A glutamate on a helix stood out at this site, because three consecutive residues of the starting nanobody made backbone hydrogen bonds with it. It belongs to the target, a MafI family immunity protein from Amycolatopsis.

Target sequence: MTEDRATLYASWNRTRRHLAAARADISDQPDVDLSIADDFIQHNELGLAFDCLVEIGDEVNARVAFWRALDEAAREMGLYKEPQSGSARLCLERLAAAE

Starting nanobody (VHH): EVQLVESGGGLVQPGGSLRLSCTTSTSVFKYFATGWYRQAPGKQRELVASIKSDGYINYADSMKGRFTISRDNARNTVFLEMNNLTTEDTAVYYCNAFLKLRRYRFGLYWGQGTQVTVSS

Backbone model:
Amino acid sequence: MTEDRATLYASWNRTRRHLAAARADISDQPDVDLSIADDFIQHNELGLAFDCLVEIGDEVNARVAFWRALDEAAREMGLYKEPQSGSARLCLERLAAAE
Amino acid sequence: EVQLVESGGGLVQPGGSLRLSCTTSTSVFKYFATGWYRQAPGKQRELVASIKSDGYINYADSMKGRFTISRDNARNTVFLEMNNLTTEDTAVYYCNAFLKLRRYRFGLYWGQGTQVTVSS
């Protein structure tokens, strides 16, 4: 294992913490189904988990704290680099609208 | 990162059959819609068949019941059974997969393709 692998694992752990914070912010909302996002996180599909949480947050008009947590995850994963995914772009738009 | 690898292509005589496979690297394949496309020389890529995560199947009209798509989520694999092949079926066959949960499509991925050649 190289030194770069240890750095990667640390980055994944920070990303997981940010995703968990976003999840926690919306977990009290009625009729929110987090099972798919949870499955993605469990299988280290952190990019797919981000995509899933963005869609849920948009559907429920999540609070600014949710979008800030997802913004931190996107920054950690480098999702704002060009070309941006639709989910990354939507996250930025919703954060801007909520602040 | 989701990767898709096609296999099962090759040379077959007219009237023959082939079974294509597309295996994904992700263990969460069950949430993806997936399908087969083909592209013959000088033509645009066209849908052959697709299958959604809920099992809904769509075939292009030109396949006329000769092709069958199926998926095995436990093996992260989608299949295309091709029967009664003709020279018109000669093409590179590609699988794709994407995640569509509700409104938005995420994670559109394509394989590199597998050549099918129908010739006597």

All structures here were predicted, and every binding outcome was computed from them rather than measured. Numbering runs sequentially along each chain, without an antibody scheme.

The binder's CDR3 lay against that glutamate, Glu55, and its acidic neighbours, while CDR1 covered a patch around target Asp39 and Phe40.

## Round 1: p.Tyr31Asn/p.Arg102Met

In CDR1, Tyr31 rested against target Ile36, Asp39 and Phe40 and hydrogen-bonded to Asp39. In CDR3, Arg102 made a backbone hydrogen bond with target Glu55 and a salt bridge with Glu59. Predicted binding for the double mutant seemed far weaker than for the starting design, which remained the working design.

No reliable pose emerged. Losing the ring, the charge or both could have been responsible.

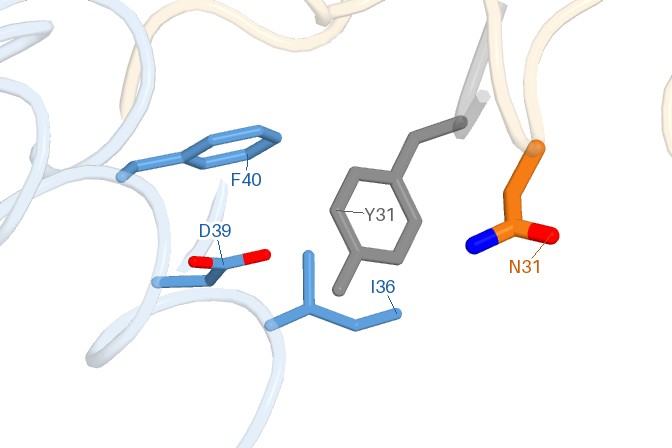
The p.Tyr31Asn variant laid onto the earlier pose, with the old side chain gray, the new one orange, and target Ile36, Asp39 and Phe40 blue. Each close-up shows one of several predicted models, with close polar atoms joined by dashes; the text goes by what most predictions agree on, which may be fewer bonds.

## Round 2: p.Tyr104Phe/p.Leu108Asp

Both mutations were in CDR3. Tyr104 contacted target Glu55 and Leu90 and hydrogen-bonded to Asp58, whereas Leu108 had no consistent partner. If tested, this variant should come out ahead, according to the prediction, and it became the working design.

Phe104 kept the packing and its backbone bond with target Glu55 but lost the Asp58 bond, and binder Arg102 shed some contacts. The contacts did not explain the gain, and neither mutation could be credited alone.

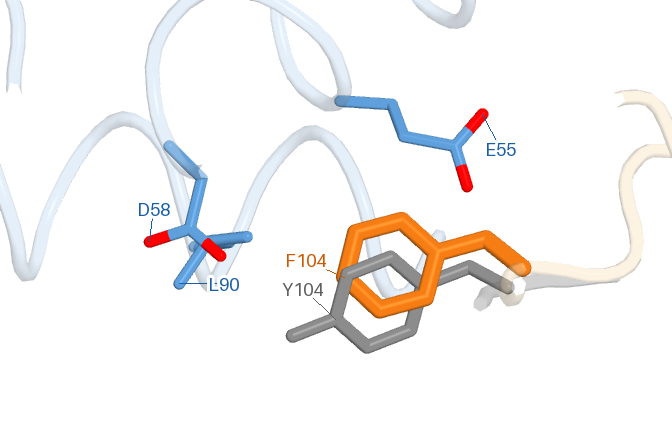
The p.Tyr104Phe mutation beside target Glu55, Asp58 and Leu90.

## Round 3: p.Arg103Asn

Arg103 in CDR3 formed a salt bridge with target Asp58 and a backbone bond with Glu55. Carrying asparagine there, the binder formed a weaker predicted interaction than the working design.

Asn103 made no lasting contact, and binder Phe104 also lost its backbone bond with target Glu55. The short, neutral residue probably unsettled this stretch of the loop.

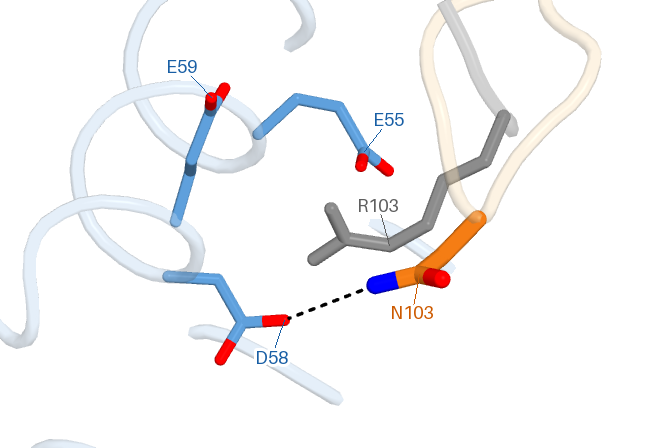
The p.Arg103Asn mutation with target Glu55, Asp58 and Glu59.

## Round 4: p.Arg103Lys

The same arginine, partner to target Glu55 and Asp58, became lysine. Assessed computationally for target binding, the variant bound about as strongly as the working design and was not adopted.

Lys103 held the backbone bond without the salt bridge. Together with the asparagine result, this suggested that a long, positive side chain suited the acidic surface even without that particular ion pair.

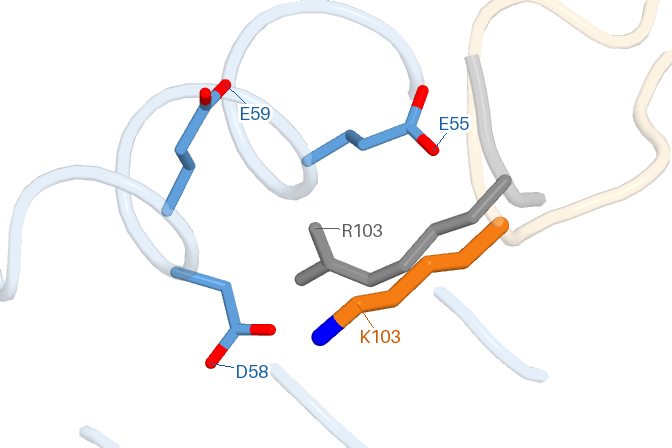
The p.Arg103Lys mutation with target Glu55, Asp58 and Glu59.

## Round 5: p.Ser27Lys

Ser27 in CDR1 only grazed target His43. When lysine was introduced, the modelled complex was essentially no different in strength, so serine stayed.

Lys27 leaned on target His43, and binder Arg102 regained packing against target Glu59. Extra contact at this edge apparently added little.

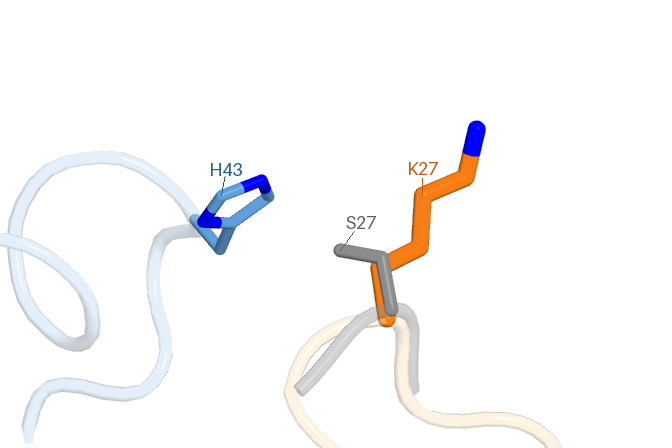
The p.Ser27Lys mutation next to target His43.

## Round 6: p.Arg102Lys

Binder Arg102 now lay against target Glu55 and paired with Glu59. The binder with lysine was a comparable predicted hit to the working design, which kept arginine.

Lys102 made only a backbone bond with target Glu55. Either that offset the missing salt bridge, or a nearby positive charge was enough.

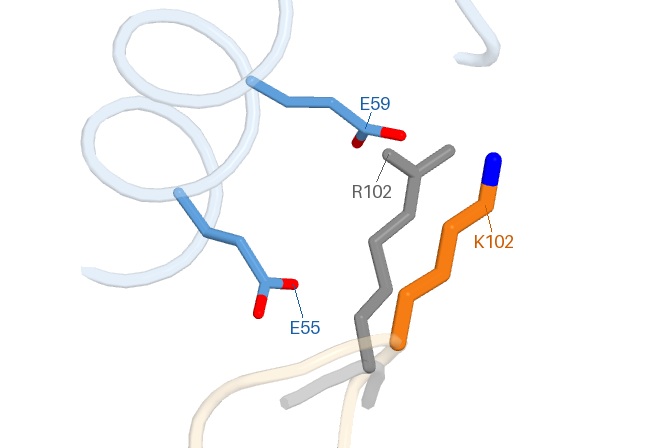
The p.Arg102Lys mutation near target Glu55 and Glu59.

## Round 7: p.Ser27Gly/p.Tyr109Thr

Both binder residues were peripheral, with Ser27 brushing target His43 and Tyr109, in CDR3, brushing target Leu48. Computed binding strength seemed higher than for the working design, and both mutations were carried forward.

Gly27 still hardly reached His43, and Thr109 had no regular partner. Elsewhere, binder Arg102 recovered its backbone bond with target Glu55 and Phe104 reached target Gly86, although Arg103 approached the like-charged target Arg94. The benefit may have been indirect, with either mutation letting the loops settle differently.

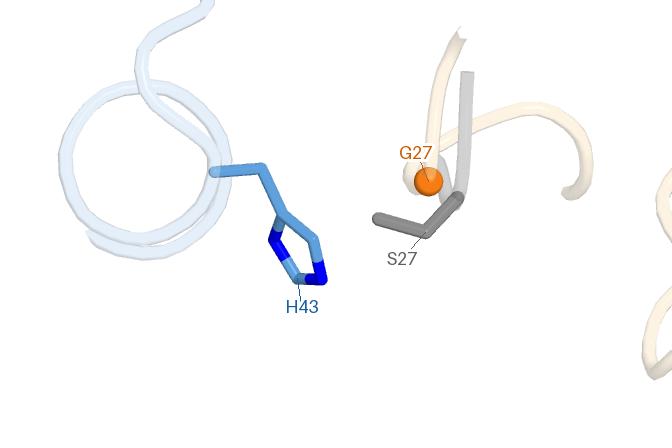
The p.Ser27Gly mutation next to target His43.

## Round 8: p.Tyr31Phe

This mutation removed just the hydroxyl from binder Tyr31, which hydrogen-bonded to target Asp39. In a test, the variant would be expected to finish behind the working design, so tyrosine stayed.

Phe31 still covered target Ile36, Asp39 and Phe40, but the hydrogen bond disappeared, as did the salt bridge from binder Arg102 to target Glu59. Since the ring packing survived, the hydroxyl's bond to the carboxylate was likely what mattered.

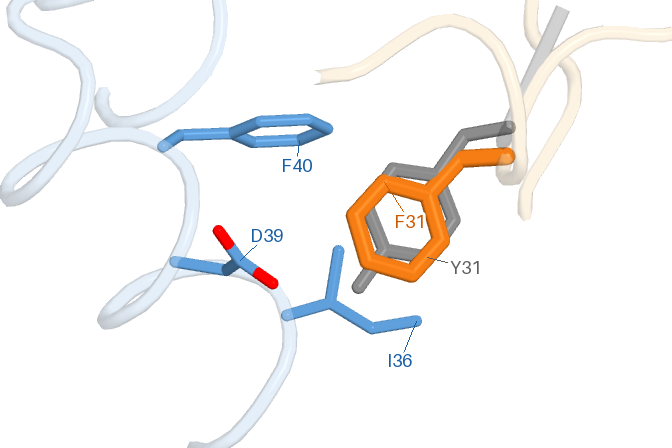
The p.Tyr31Phe mutation against target Ile36, Asp39 and Phe40.

## Round 9: p.Tyr31Ile/p.Phe104Tyr

Binder Tyr31 occupied the patch around target Asp39, while Phe104 sat against target Glu55, Gly86, Ser87 and Leu90. With both replaced, the binder's predicted interaction was far weaker than the working design's.

No pose could be trusted. Isoleucine lacks both ring and hydroxyl, making it the likelier cause, especially as the starting design had accommodated Tyr104. The reversion may still have contributed.

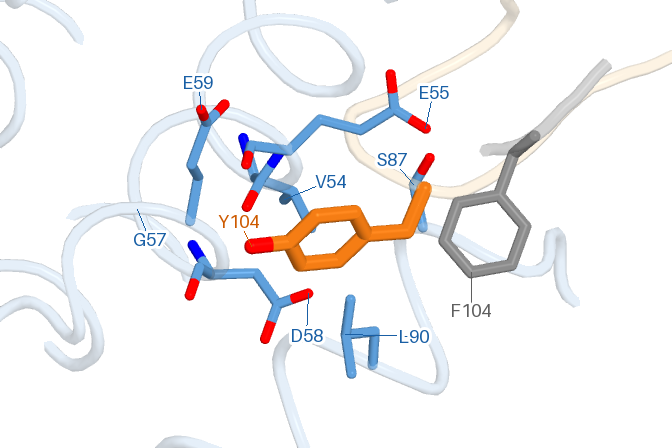
The p.Phe104Tyr mutation laid onto the earlier pose, among target residues including Glu55, Asp58, Ser87 and Leu90.

## Round 10: p.Phe106Asp

Phe106 in CDR3 lay across target Asp51 and Glu55. When its binding was modelled, the aspartate variant held the target less strongly than the working design did.

Asp106 still touched target Asp51, bringing two negative charges together. Repulsion was the likely penalty.

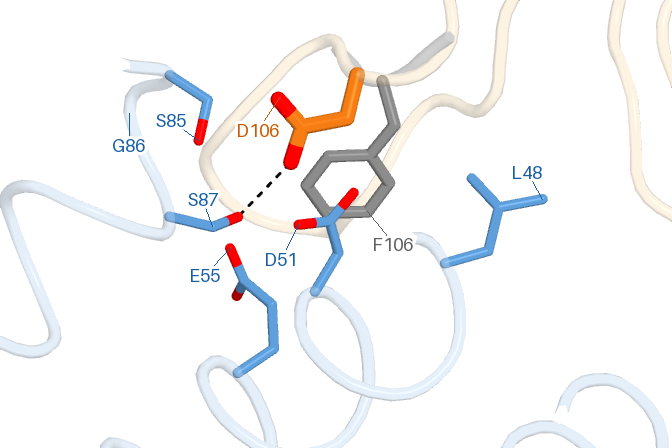
The p.Phe106Asp mutation amid target residues including Leu48, Asp51 and Glu55.

## Round 11: p.Leu101Asn/p.Phe104His

In CDR3, Leu101 touched target Cys52, and Phe104 spanned target Glu55, Gly86, Ser87 and Leu90. When both mutations were introduced, the predicted complex was far weaker, and they were dropped.

The binder could not be placed with confidence. Making two hydrophobic contacts polar plausibly raised the cost of burying them, though their shares could not be separated.

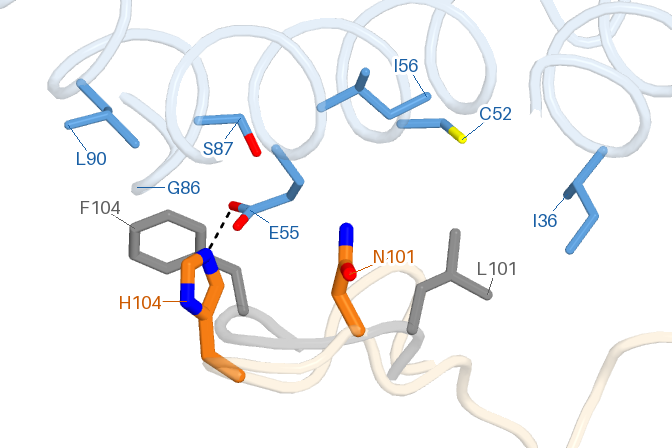
The p.Leu101Asn/p.Phe104His pair with target residues including Cys52, Glu55 and Leu90.

## Round 12: p.Arg102Ala/p.Phe104Gly

Binder Arg102 paired with target Glu59, and the Phe104 ring lay between target Glu55 and Leu90. The binder with both trimmed was a weaker predicted hit than the working design.

Ala102 kept its backbone bond, but Gly104 made no stable contact. Binder Arg103 lost its bond with target Glu55 and moved against Leu90. The missing ring probably hurt, though the lost charge could have too.

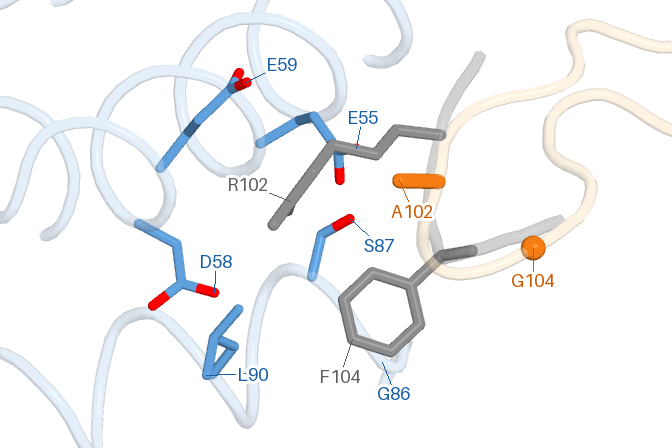
The p.Arg102Ala/p.Phe104Gly pair with target residues including Glu55, Glu59 and Leu90.

## Round 13: p.Val28Ser/p.Arg102Tyr

Val28 in CDR1 nestled against target Asp39, Phe40 and His43, while binder Arg102 engaged target Glu55 and Glu59. Predicted affinity seemed lower than for the working design, which stood.

Ser28 reached only target Phe40. Tyr102 kept the backbone bond and lay along target Glu55, Ile56 and Glu59, without a salt bridge. Its added packing apparently could not repay the loss of valine's nonpolar surface, arginine's charge or both.

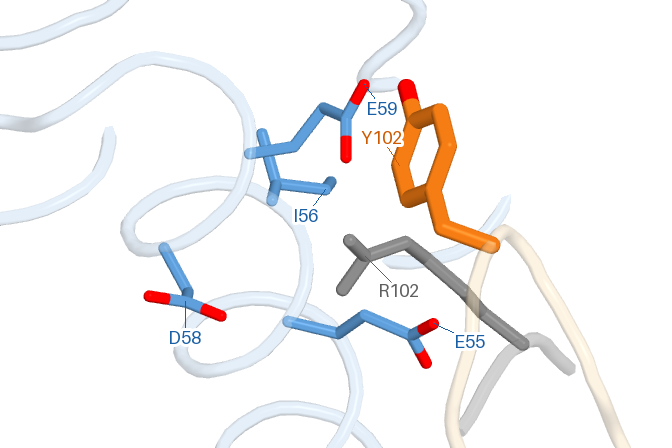
The p.Arg102Tyr mutation with target Glu55, Ile56, Asp58 and Glu59.

## Round 14: p.Gly27Val/p.Phe106Gly

Binder Gly27 skimmed target His43, and Phe106 covered target Asp51 and Glu55. If tested, the pair should come out roughly level with the working design, by the computed estimate. Neither mutation was kept.

Val27 settled against target His43, while Gly106 scarcely met target Leu48 and Asp51. Binder Arg103 and Phe104 lost their backbone bonds, but Phe32 and Leu101 found new packing. Either the Phe106 ring was dispensable or gains elsewhere masked its loss.

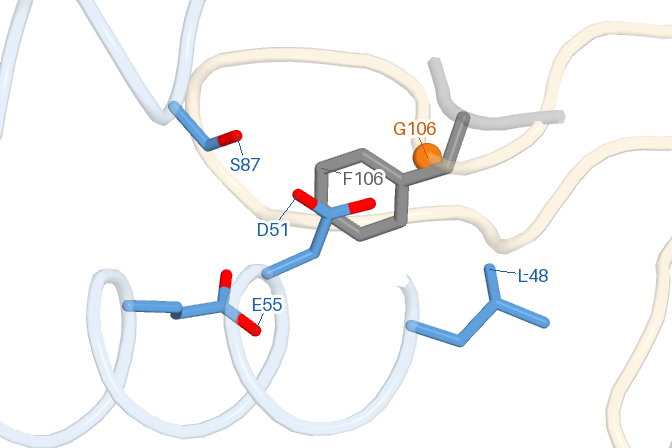
The p.Phe106Gly mutation with target Leu48, Asp51, Glu55 and Ser87.

## Round 15: p.Leu99Ile

Leu99, early in CDR3, contacted target Phe40. Carrying isoleucine, the binder formed a stronger predicted interaction and became the working design.

Ile99 touched both Phe40 and Leu48 on the target. Binder Phe106 traded target Glu55 for Leu48, and Leu101 left target Cys52. Branching nearer the backbone probably fitted this hydrophobic patch better at the same side-chain size.

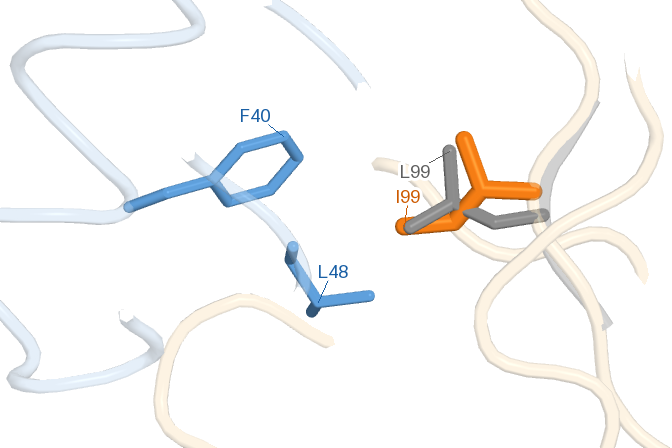
The p.Leu99Ile mutation against target Phe40 and Leu48.

## Round 16: p.Phe106Leu

Binder Phe106 now rested on target Leu48, Asp51 and Cys52. In the computed assessment, the leucine variant bound more strongly than the working design and replaced it.

Leu106 contacted only target Asp51, and binder Val28 gained packing against target Glu45. The contacts offered no clear explanation, though a smaller, uncharged residue may have eased the fit.

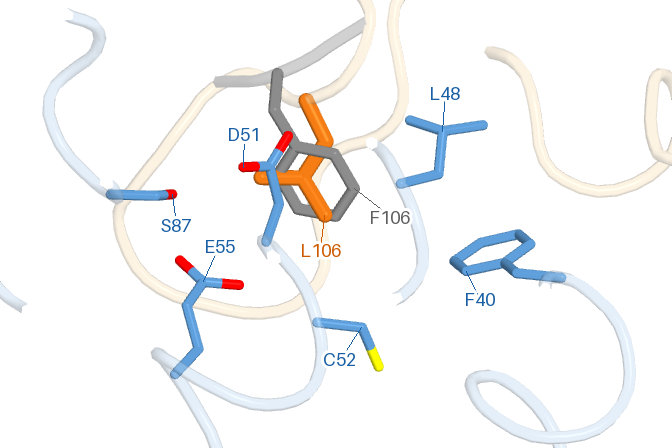
The p.Phe106Leu mutation among target residues including Leu48, Asp51 and Cys52.

## The resulting design

The overall best carried p.Ser27Gly/p.Leu99Ile/p.Tyr104Phe/p.Phe106Leu/p.Leu108Asp/p.Tyr109Thr. It was predicted to bind far better than the start, with a confidently modelled interface.

Final sequence: EVQLVESGGGLVQPGGSLRLSCTTSTGVFKYFATGWYRQAPGKQRELVASIKSDGYINYADSMKGRFTISRDNARNTVFLEMNNLTTEDTAVYYCNAFIKLRRFRLGDTWGQGTQVTVSS

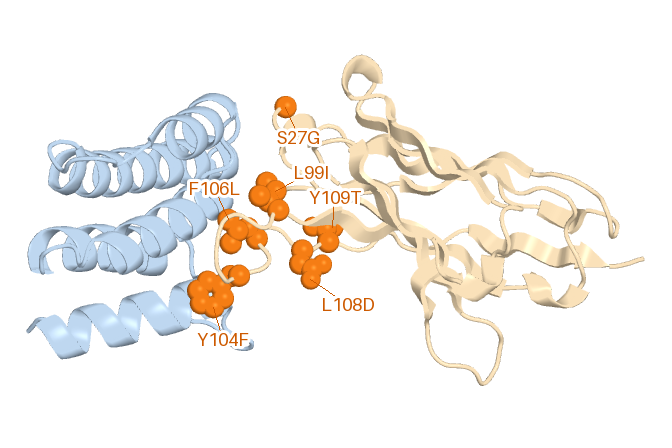
The whole final complex, with the target pale blue, the binder pale orange and side chains that differ from the start as orange spheres.

Around target Asp39, Phe40 and Leu48, the predictions favored tyrosine at binder position 31, hydroxyl included, and isoleucine at 99. Binder Val28 and Phe32 added packing, while Thr26 and Lys30, never varied, supplied polar contacts.

Along the target's acidic helix, they favored long, positive side chains at binder positions 102 and 103, with the CDR3 backbone bonded to target Glu55. Leucine was preferred at 106. Support for hydrophobic Leu101 and Phe104, as for the peripheral Gly27, Asp108 and Thr109, came only from paired mutations.

The predictions argued against replacing binder Tyr31, putting a short neutral residue at 103, stripping nonpolar bulk from 101 and 104, or placing a negative charge at 106 beside target Asp51.